# A two-helix minibinder against a water flea CUB domain

A phenylalanine on a loop was the landmark of this site, an aromatic ring beside a stretch of β-sheet rich in threonine and lysine. The target was a CUB domain-containing protein from Daphnia pulex, possibly just one domain of it, and the binder was a 74-residue miniprotein. Every structure and change in binding described here came from a computational model, and none was observed experimentally.

Target sequence: MCSNVTSAGTGVVQSPNFPADYGNGFRTCKVTIVVPAGKKIRLEFTTFNLETRKGFIKVNDRNSTYLSGVTGNTFPAVVTTTSNTVLLQFTSASSTKSNSVTYNWQATYTAV

Starting binder: SSSSADAAALAEAEEFLRLIDEAEKKARAVYEALKEQKKKQGGDDDDDDDDDEDDAIKGYLPLWDQYISEIISS

Here is the predicted structure of the unmutated complex.
């Protein structure tokens, strides 16, 4: 799953090929999460393994940035939006292949 | 469950994604052009092959952020 819109009141968004390594190559994946009007989105990463300075996640809506380009393997804070739509963007560069670590990520979201 | 209000919100989200996708394509095209130019015009650096990818992502990320910000802030 690389670019899509999801409208379920709860769900999972994840890196390509999850749980396998998200792969080598320059790519950008975009997921827009929509929940019913009047609700907000709680997004929590359950797996977070990005190659430092090679994989980035940004989470924002039309007015706010909640995560501004997080990288590495330190779990980001839980995001609670102020609106019913949020965009998650994942960008990866070509891996340096200097390690055997699997790079992947997964987040769950709920309407709150 | 799904309703007419949900359908409208979904349509707005699809338009937002389309605008973001267009911005990403512009940034990617610039990234690929710059990467190709560096290989052809300044490509005497065998030592910097892995650094070339790092340089390209450093060029791409600000452009992507810039184009995305133009959509979001407007």
């Amino acid at each position: 799953m690389c670019s899509n819109v999801t409208s379920a009141g709860t769900g999972v968004v994840q890196s390509p090929n999850f749980p396998a390594d998200y792969g080598n190559g320059f790519r950008t994946c975009k997921v827009t999460i929509v929940v019913p009007a009047g609700k907000k989105i709680r997004l929590e990463f359950t797996t977070f393994n990005l190659e430092t300075r090679k994989g980035f996640i940004k989470v924002n809506d039309r007015n706010s940035t909640y995560l501004s380009g997080v990288t590495g393997n330190t779990f980001p804070a839980v995001v609670t939006t102020t609106s019913n739509t949020v965009l998650l963007q994942f960008t990866s560069a070509s891996s340096t292949k200097s390690n055997s670590v699997t790079y992947n990520w997964q987040a769950t979201y709920t309407a709150v | 469950s799904s309703s007419s209000a949900d359908a409208a919100a979904l349509a707005e989200a699809e338009e937002f994604l389309r605008l973001i996708d267009e911005a990403e394509k512009k940034a990617r095209a610039v990234y690929e052009a710059l990467k190709e130019q560096k290989k052809k015009q300044g490509g005497d650096d065998d030592d910097d092959d892995d650094d070339d990818e790092d340089d390209a992502i450093k060029g791409y990320l600000p452009l992507w952020d810039q184009y995305i910000s133009e959509i979001i802030s407007s």

At the start, binder helix 1 ran from target V5 and V34 past K30 to that phenylalanine, F26. Helix 2 ran back from target F26 and A93, across T91 and K58, to the loop bearing R62. Each design was made from, and compared with, the best one so far, called the incumbent.

## Helix 1 and its neighbors on the sheet

The first design swapped L to V at position 10 and L to I at position 17, and was about level with the incumbent as a predicted binder. Both leucines had rested on target V5, and L17 also on target K30. The replacements stayed hydrophobic, but the model could not place the variant reliably, so its contacts were unknown. The starting design stayed.

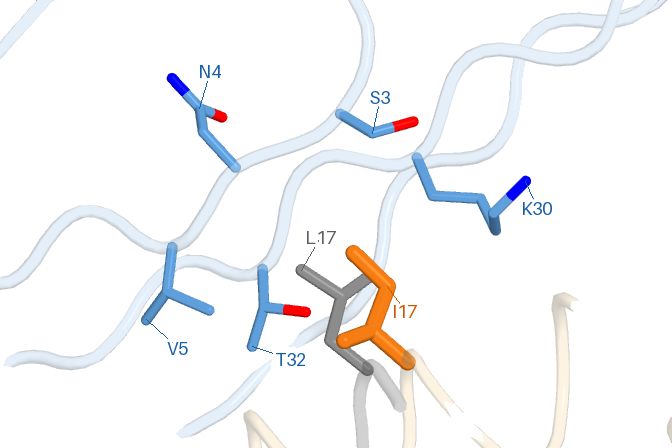
The L to I swap at position 17 near target V5, K30 and T32, with the old side chain gray, the new one orange and target residues blue. Each close-up shows one of several predicted models, with close polar atoms joined by dashes; some don't hold up in repeat predictions, and the text doesn't count them.

Swapping I to Q at position 20 and Y to D at position 31 gave a poorer predicted binder. Binder I20 had lain against target K30 and L87, and Y31 against target F26. No dependable pose emerged. Polar groups may have suited those greasy contacts badly, though either swap could have been responsible.

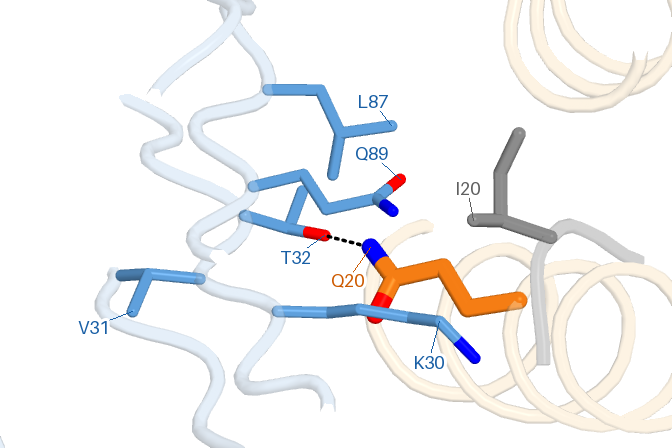
The I to Q swap at position 20 near target K30, L87 and Q89.

A to R at position 9, with Y to E at position 60, also made a poorer predicted binder. Binder A9 had only grazed target V34 and N84, whereas Y60 had covered target F26 and T91. The new pose was uncertain, but trading that ring for a carboxylate was a plausible cost.

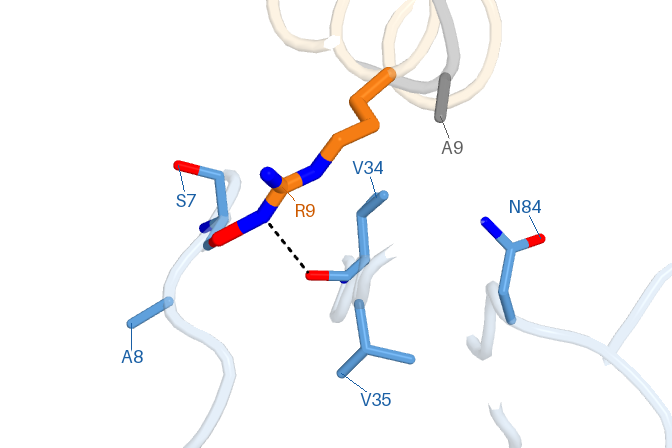
The A to R swap at position 9 near target V34 and N84.

The next design combined A to F at position 13 with F to A at position 16 and was a poorer predicted binder, again without a trustworthy pose. Binder A13 had sat against target T32 and V34, and F16 against target R62 and L87. Moving the bulk one helical turn may have crowded the first spot while emptying the second.

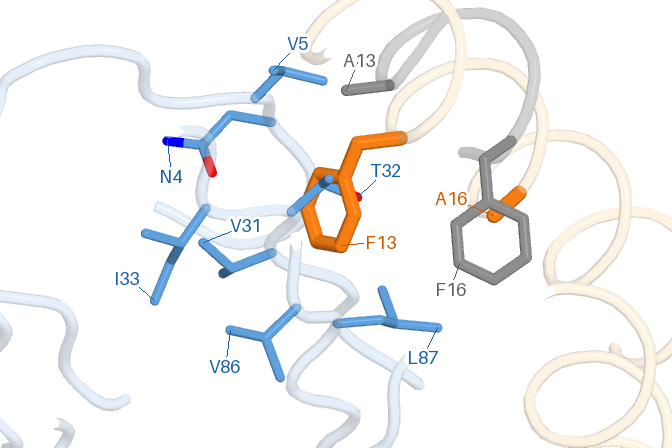
The swaps A to F at position 13 and F to A at position 16, laid onto the earlier pose, near target V5, T32 and L87.

R to L at position 28 and E to I at position 53 produced a poorer predicted binder. Binder R28 had leaned on target F26, and E53 had hydrogen-bonded to target S94. An isoleucine side chain cannot make that bond, but with no clear pose the cause stayed open.

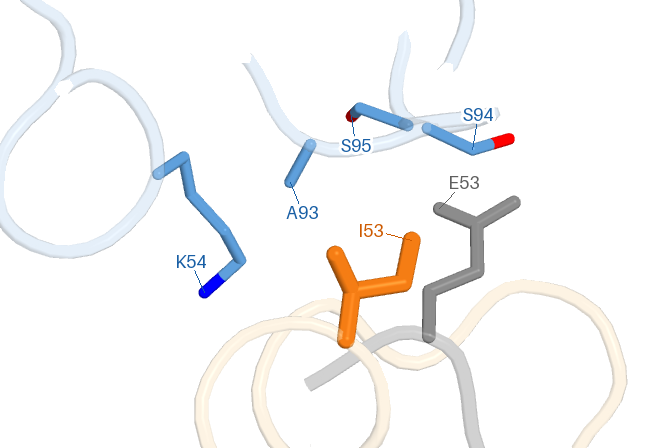
The E to I swap at position 53 near target K54, A93 and S94.

A to D at position 9, on its own, gave a better predicted binder. Where alanine had merely brushed the target, aspartate hydrogen-bonded to target N84, suggesting that a short acceptor suited this amide. Elsewhere, binder D50 gained a salt bridge to target K54, and binder A13 left target T32. This design became the incumbent.

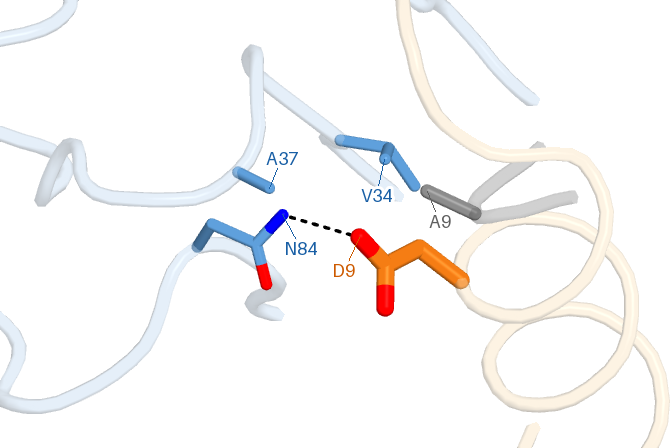
The A to D swap at position 9 near target V34, A37 and N84.

## The lysines and the aromatic patch

One design carried L to D at position 17, E to G at position 53, D to Y at position 65 and I to S at position 72. It was a far poorer predicted binder and could not be positioned with confidence. The old residues had supplied, respectively, packing on target K30, a hydrogen bond to the S94 backbone, a salt bridge to K58, and packing on N60, R62 and N63. No single swap could be blamed.

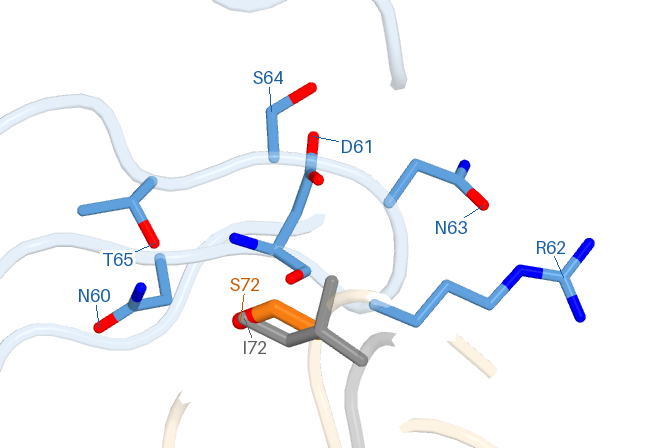
The I to S swap at position 72, laid onto the earlier pose, near target N60, R62 and N63.

D to K at position 21 and I to V at position 72 yielded a poorer predicted binder, its pose unresolved. Binder D21 had paired with target K30, which a lysine would be expected to repel. Valine also offered less surface than binder I72 had presented to target N60, R62 and N63.

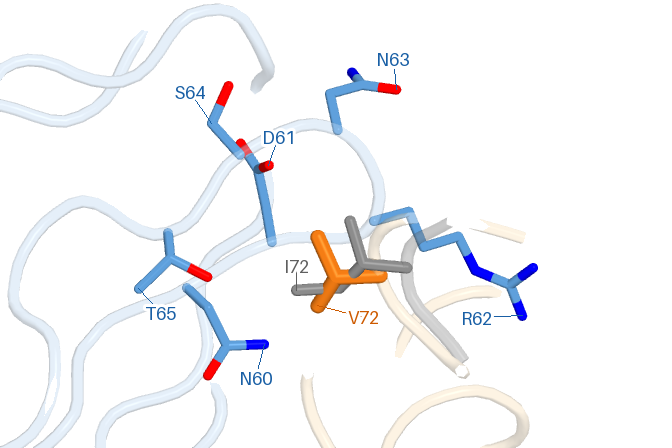
The I to V swap at position 72 near target N60, R62 and N63.

With E to D at position 24 and W to F at position 64, the design was a better predicted binder. Binder D24 kept the salt bridge to target K30 but gave up a hydrogen bond to T28. Binder W64 had lain on target K58, Q89 and T91, hydrogen-bonding to Q89, whereas F64 simply rested on T28 and Q89. Binder R28 gained a hydrogen bond to the target F26 backbone, while binder D50 lost its salt bridge. These contacts did not clearly explain the gain. Both swaps were carried forward.

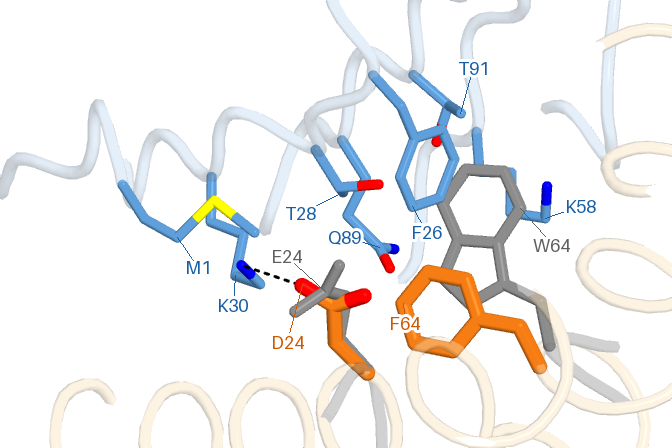
The swaps W to F at position 64 and E to D at position 24 near target T28, K30, Q89 and T91.

I to F at position 57 made a better predicted binder. Isoleucine had touched target F26, F56 and A93, and the ring kept these while extending to T91 and S92. Fuller coverage of this aromatic patch apparently outweighed the loss of binder E53's hydrogen bond to target S94. F57 joined the incumbent.

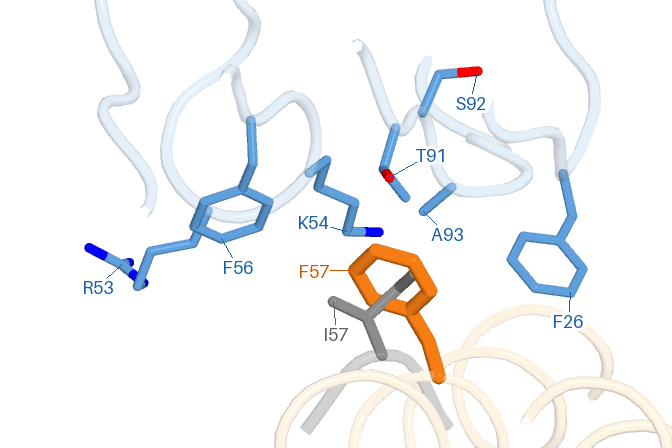
The I to F swap at position 57 near target F26, F56, T91, S92 and A93.

Swapping D to R at position 50 and Y to H at position 60 gave a far poorer predicted binder with no credible pose. Binder D50 had held no lasting contact, but Y60 had rested on target F26 and hydrogen-bonded to T28. The shorter histidine may have been unable to do both, although the arginine's part was unknown.

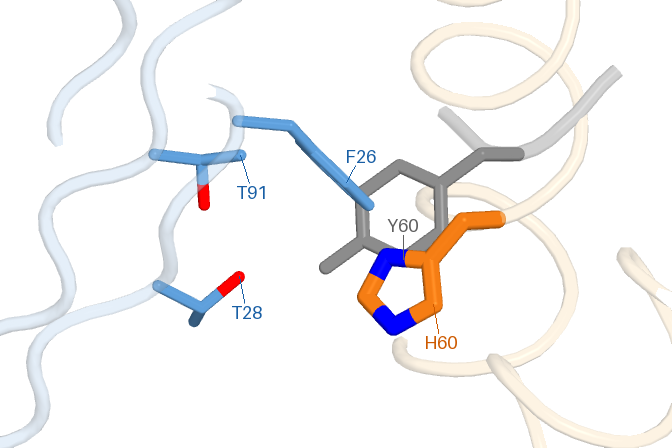
The Y to H swap at position 60 near target F26, T28 and T91.

## The R62 loop and the contacts across from it

I to L at position 72 resulted in a far poorer predicted binder. Isoleucine had fitted against target N60, R62 and N63, but leucine reached only R62. The binder shifted, and its F16 came off target N60 and D61. Since the two side chains are isomers, shape was the likely issue.

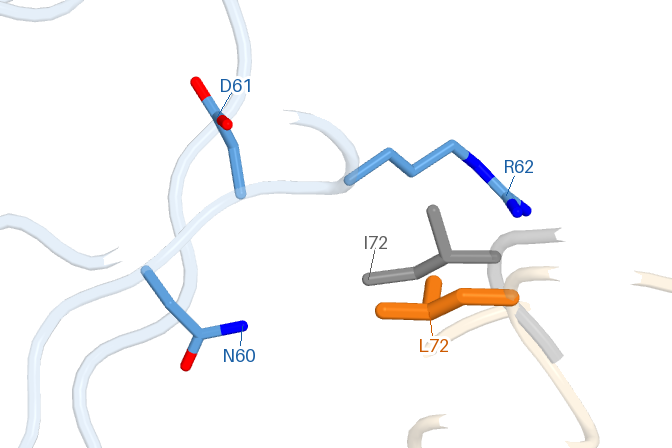
The I to L swap at position 72, with the old binder laid onto the new pose, near target N60, D61 and R62.

The design with F to T at position 57 was a far poorer predicted binder. The ring had spanned target F26, F56 and the T91 to A93 stretch, while threonine only skimmed R53 and F56. Together with the isoleucine comparison, this suggested that the patch rewarded a broad hydrophobic surface.

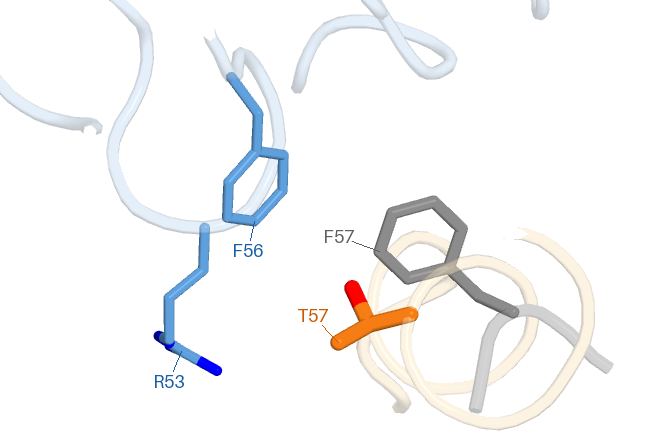
The F to T swap at position 57, with the old binder laid onto the new pose, near target R53 and F56.

I to G at position 71 also gave a far poorer predicted binder. The backbone of binder I71 had hydrogen-bonded to target R62, and G71 made no persistent contact. Glycine has the same backbone groups, so its flexibility may have loosened the helix that positioned them. A new salt bridge from binder E12 to target R62 did not compensate.

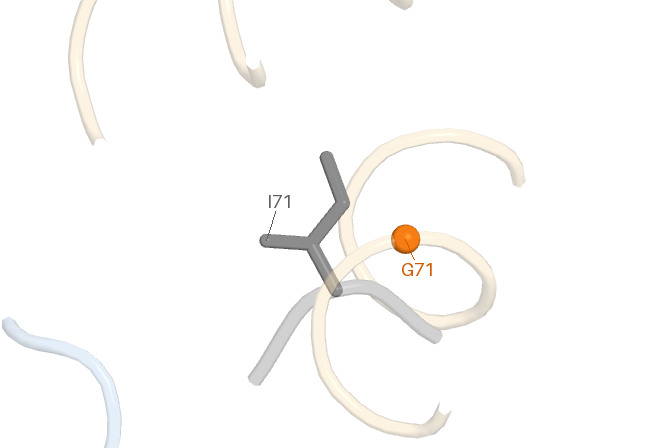
The I to G swap at position 71, with the old binder laid onto the new pose and no target residue close enough to draw.

R to Y at position 28, E to L at position 53, I to H at position 72 and S to W at position 74 together made a far poorer predicted binder. Binder Y28 still lay on target F26, and L53 settled onto target S94. However, binder H72 scarcely reached target R62, and W74 lost the serine's hydrogen bond to it. The loss probably centered on that loop.

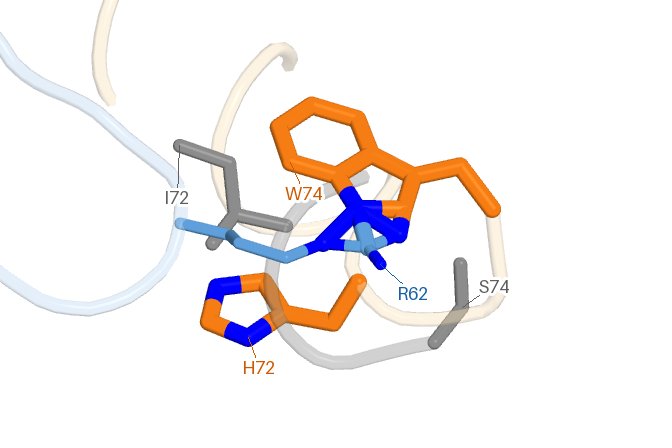
The swaps I to H at position 72 and S to W at position 74, with the old binder laid onto the new pose, near target R62.

F to L at position 16, D to E at position 24, Y to M at position 31 and S to Q at position 74 produced a far poorer predicted binder. Binder E24 retained the salt bridge to target K30, and Q74 bonded to target R62 through its backbone. Binder L16 lost the ring's hold on target N60, D61, R62 and L87, and M31 let go of target F26. The missing aromatics were the likeliest cause, though neither was tested alone.

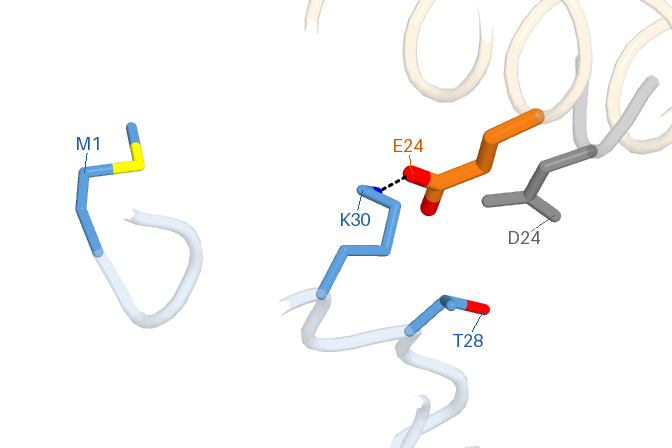
The D to E swap at position 24 near target M1, T28 and K30.

Combining S to N at position 3, I to V at position 20, K to R at position 58 and S to N at position 73 gave a better predicted binder. Binder V20 kept the contacts with target K30 and L87 and added Q89, and binder I71 now also leaned on target R62. Binder position 3 still only grazed target P36, and binder positions 58 and 73 remained without stable contacts. Valine was a plausible contributor but was never isolated. All four swaps entered the incumbent.

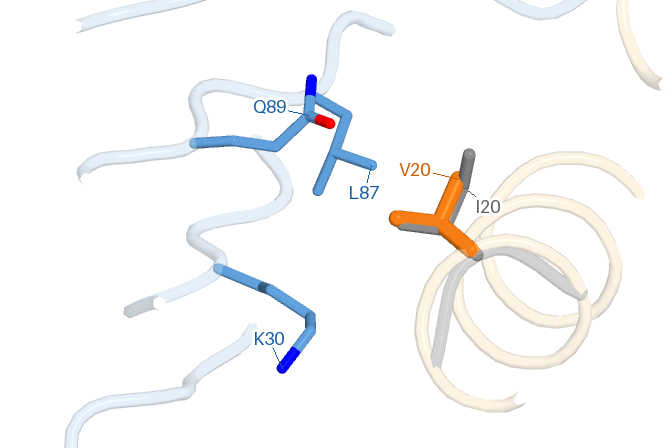
The I to V swap at position 20 near target K30, L87 and Q89.

I to L at position 72, repeated on this incumbent, gave a far poorer predicted binder. Leucine again kept target R62 but lost N60 and N63, and binder F16 slipped off target N60. The repeat strengthened the case that isoleucine's branching fitted this loop.

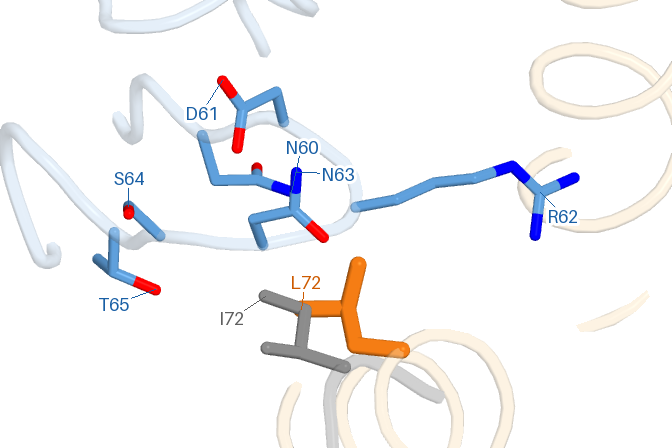
The I to L swap at position 72 near target N60, R62 and N63.

With I to R at position 68, the design was a far poorer predicted binder. Isoleucine had made only light contact with target K58, N60 and Q89. Arginine pressed against target K58, bringing positive charges together, and repulsion probably contributed to the result.

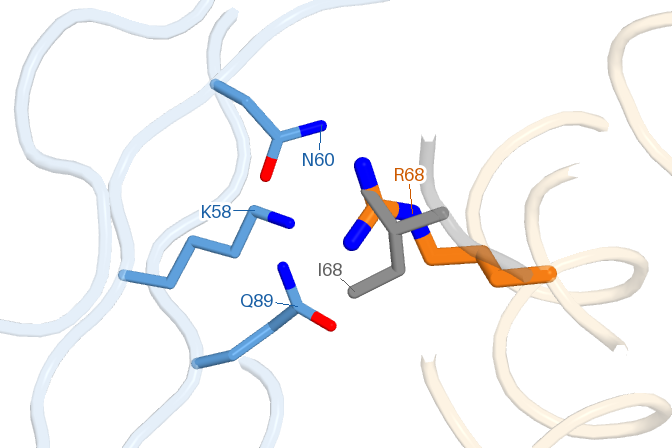
The I to R swap at position 68 near target K58, N60 and Q89.

## The whole interface

The best design was the incumbent carrying N3, D9, V20, D24, F57, R58, F64 and N73. It was a far better predicted binder than the start, with a confidently modelled interface.

Final binder: SSNSADAADLAEAEEFLRLVDEADKKARAVYEALKEQKKKQGGDDDDDDDDDEDDAFRGYLPLFDQYISEIINS

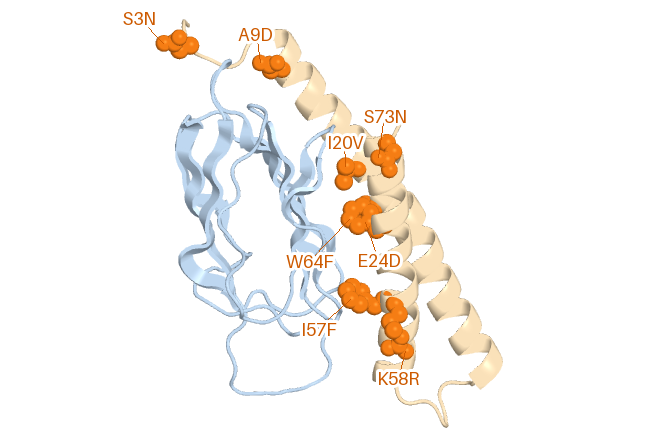
The final complex, with the target pale blue, the binder pale orange and side chains that differ from the start as orange spheres.

The clearest preferences in the predictions came from single swaps. They favored a large aromatic at binder position 57 against target F26 and F56, isoleucine at binder position 72 against target N60, R62 and N63, and aspartate at binder position 9 beside target N84.

With less direct evidence, they favored keeping binder Y31 and Y60 on target F26, and binder F16 between the target's R62 loop and L87. Binder V20 and F64 provided hydrophobic cover over the sheet. Acidic binder residues met the target's lysines: D21 and D24 at K30, D54 at K54, and D65 at K58.

The predictions disfavored a small polar residue at binder position 57, leucine at 72, glycine at 71, and arginine at 68, where it faced target K58.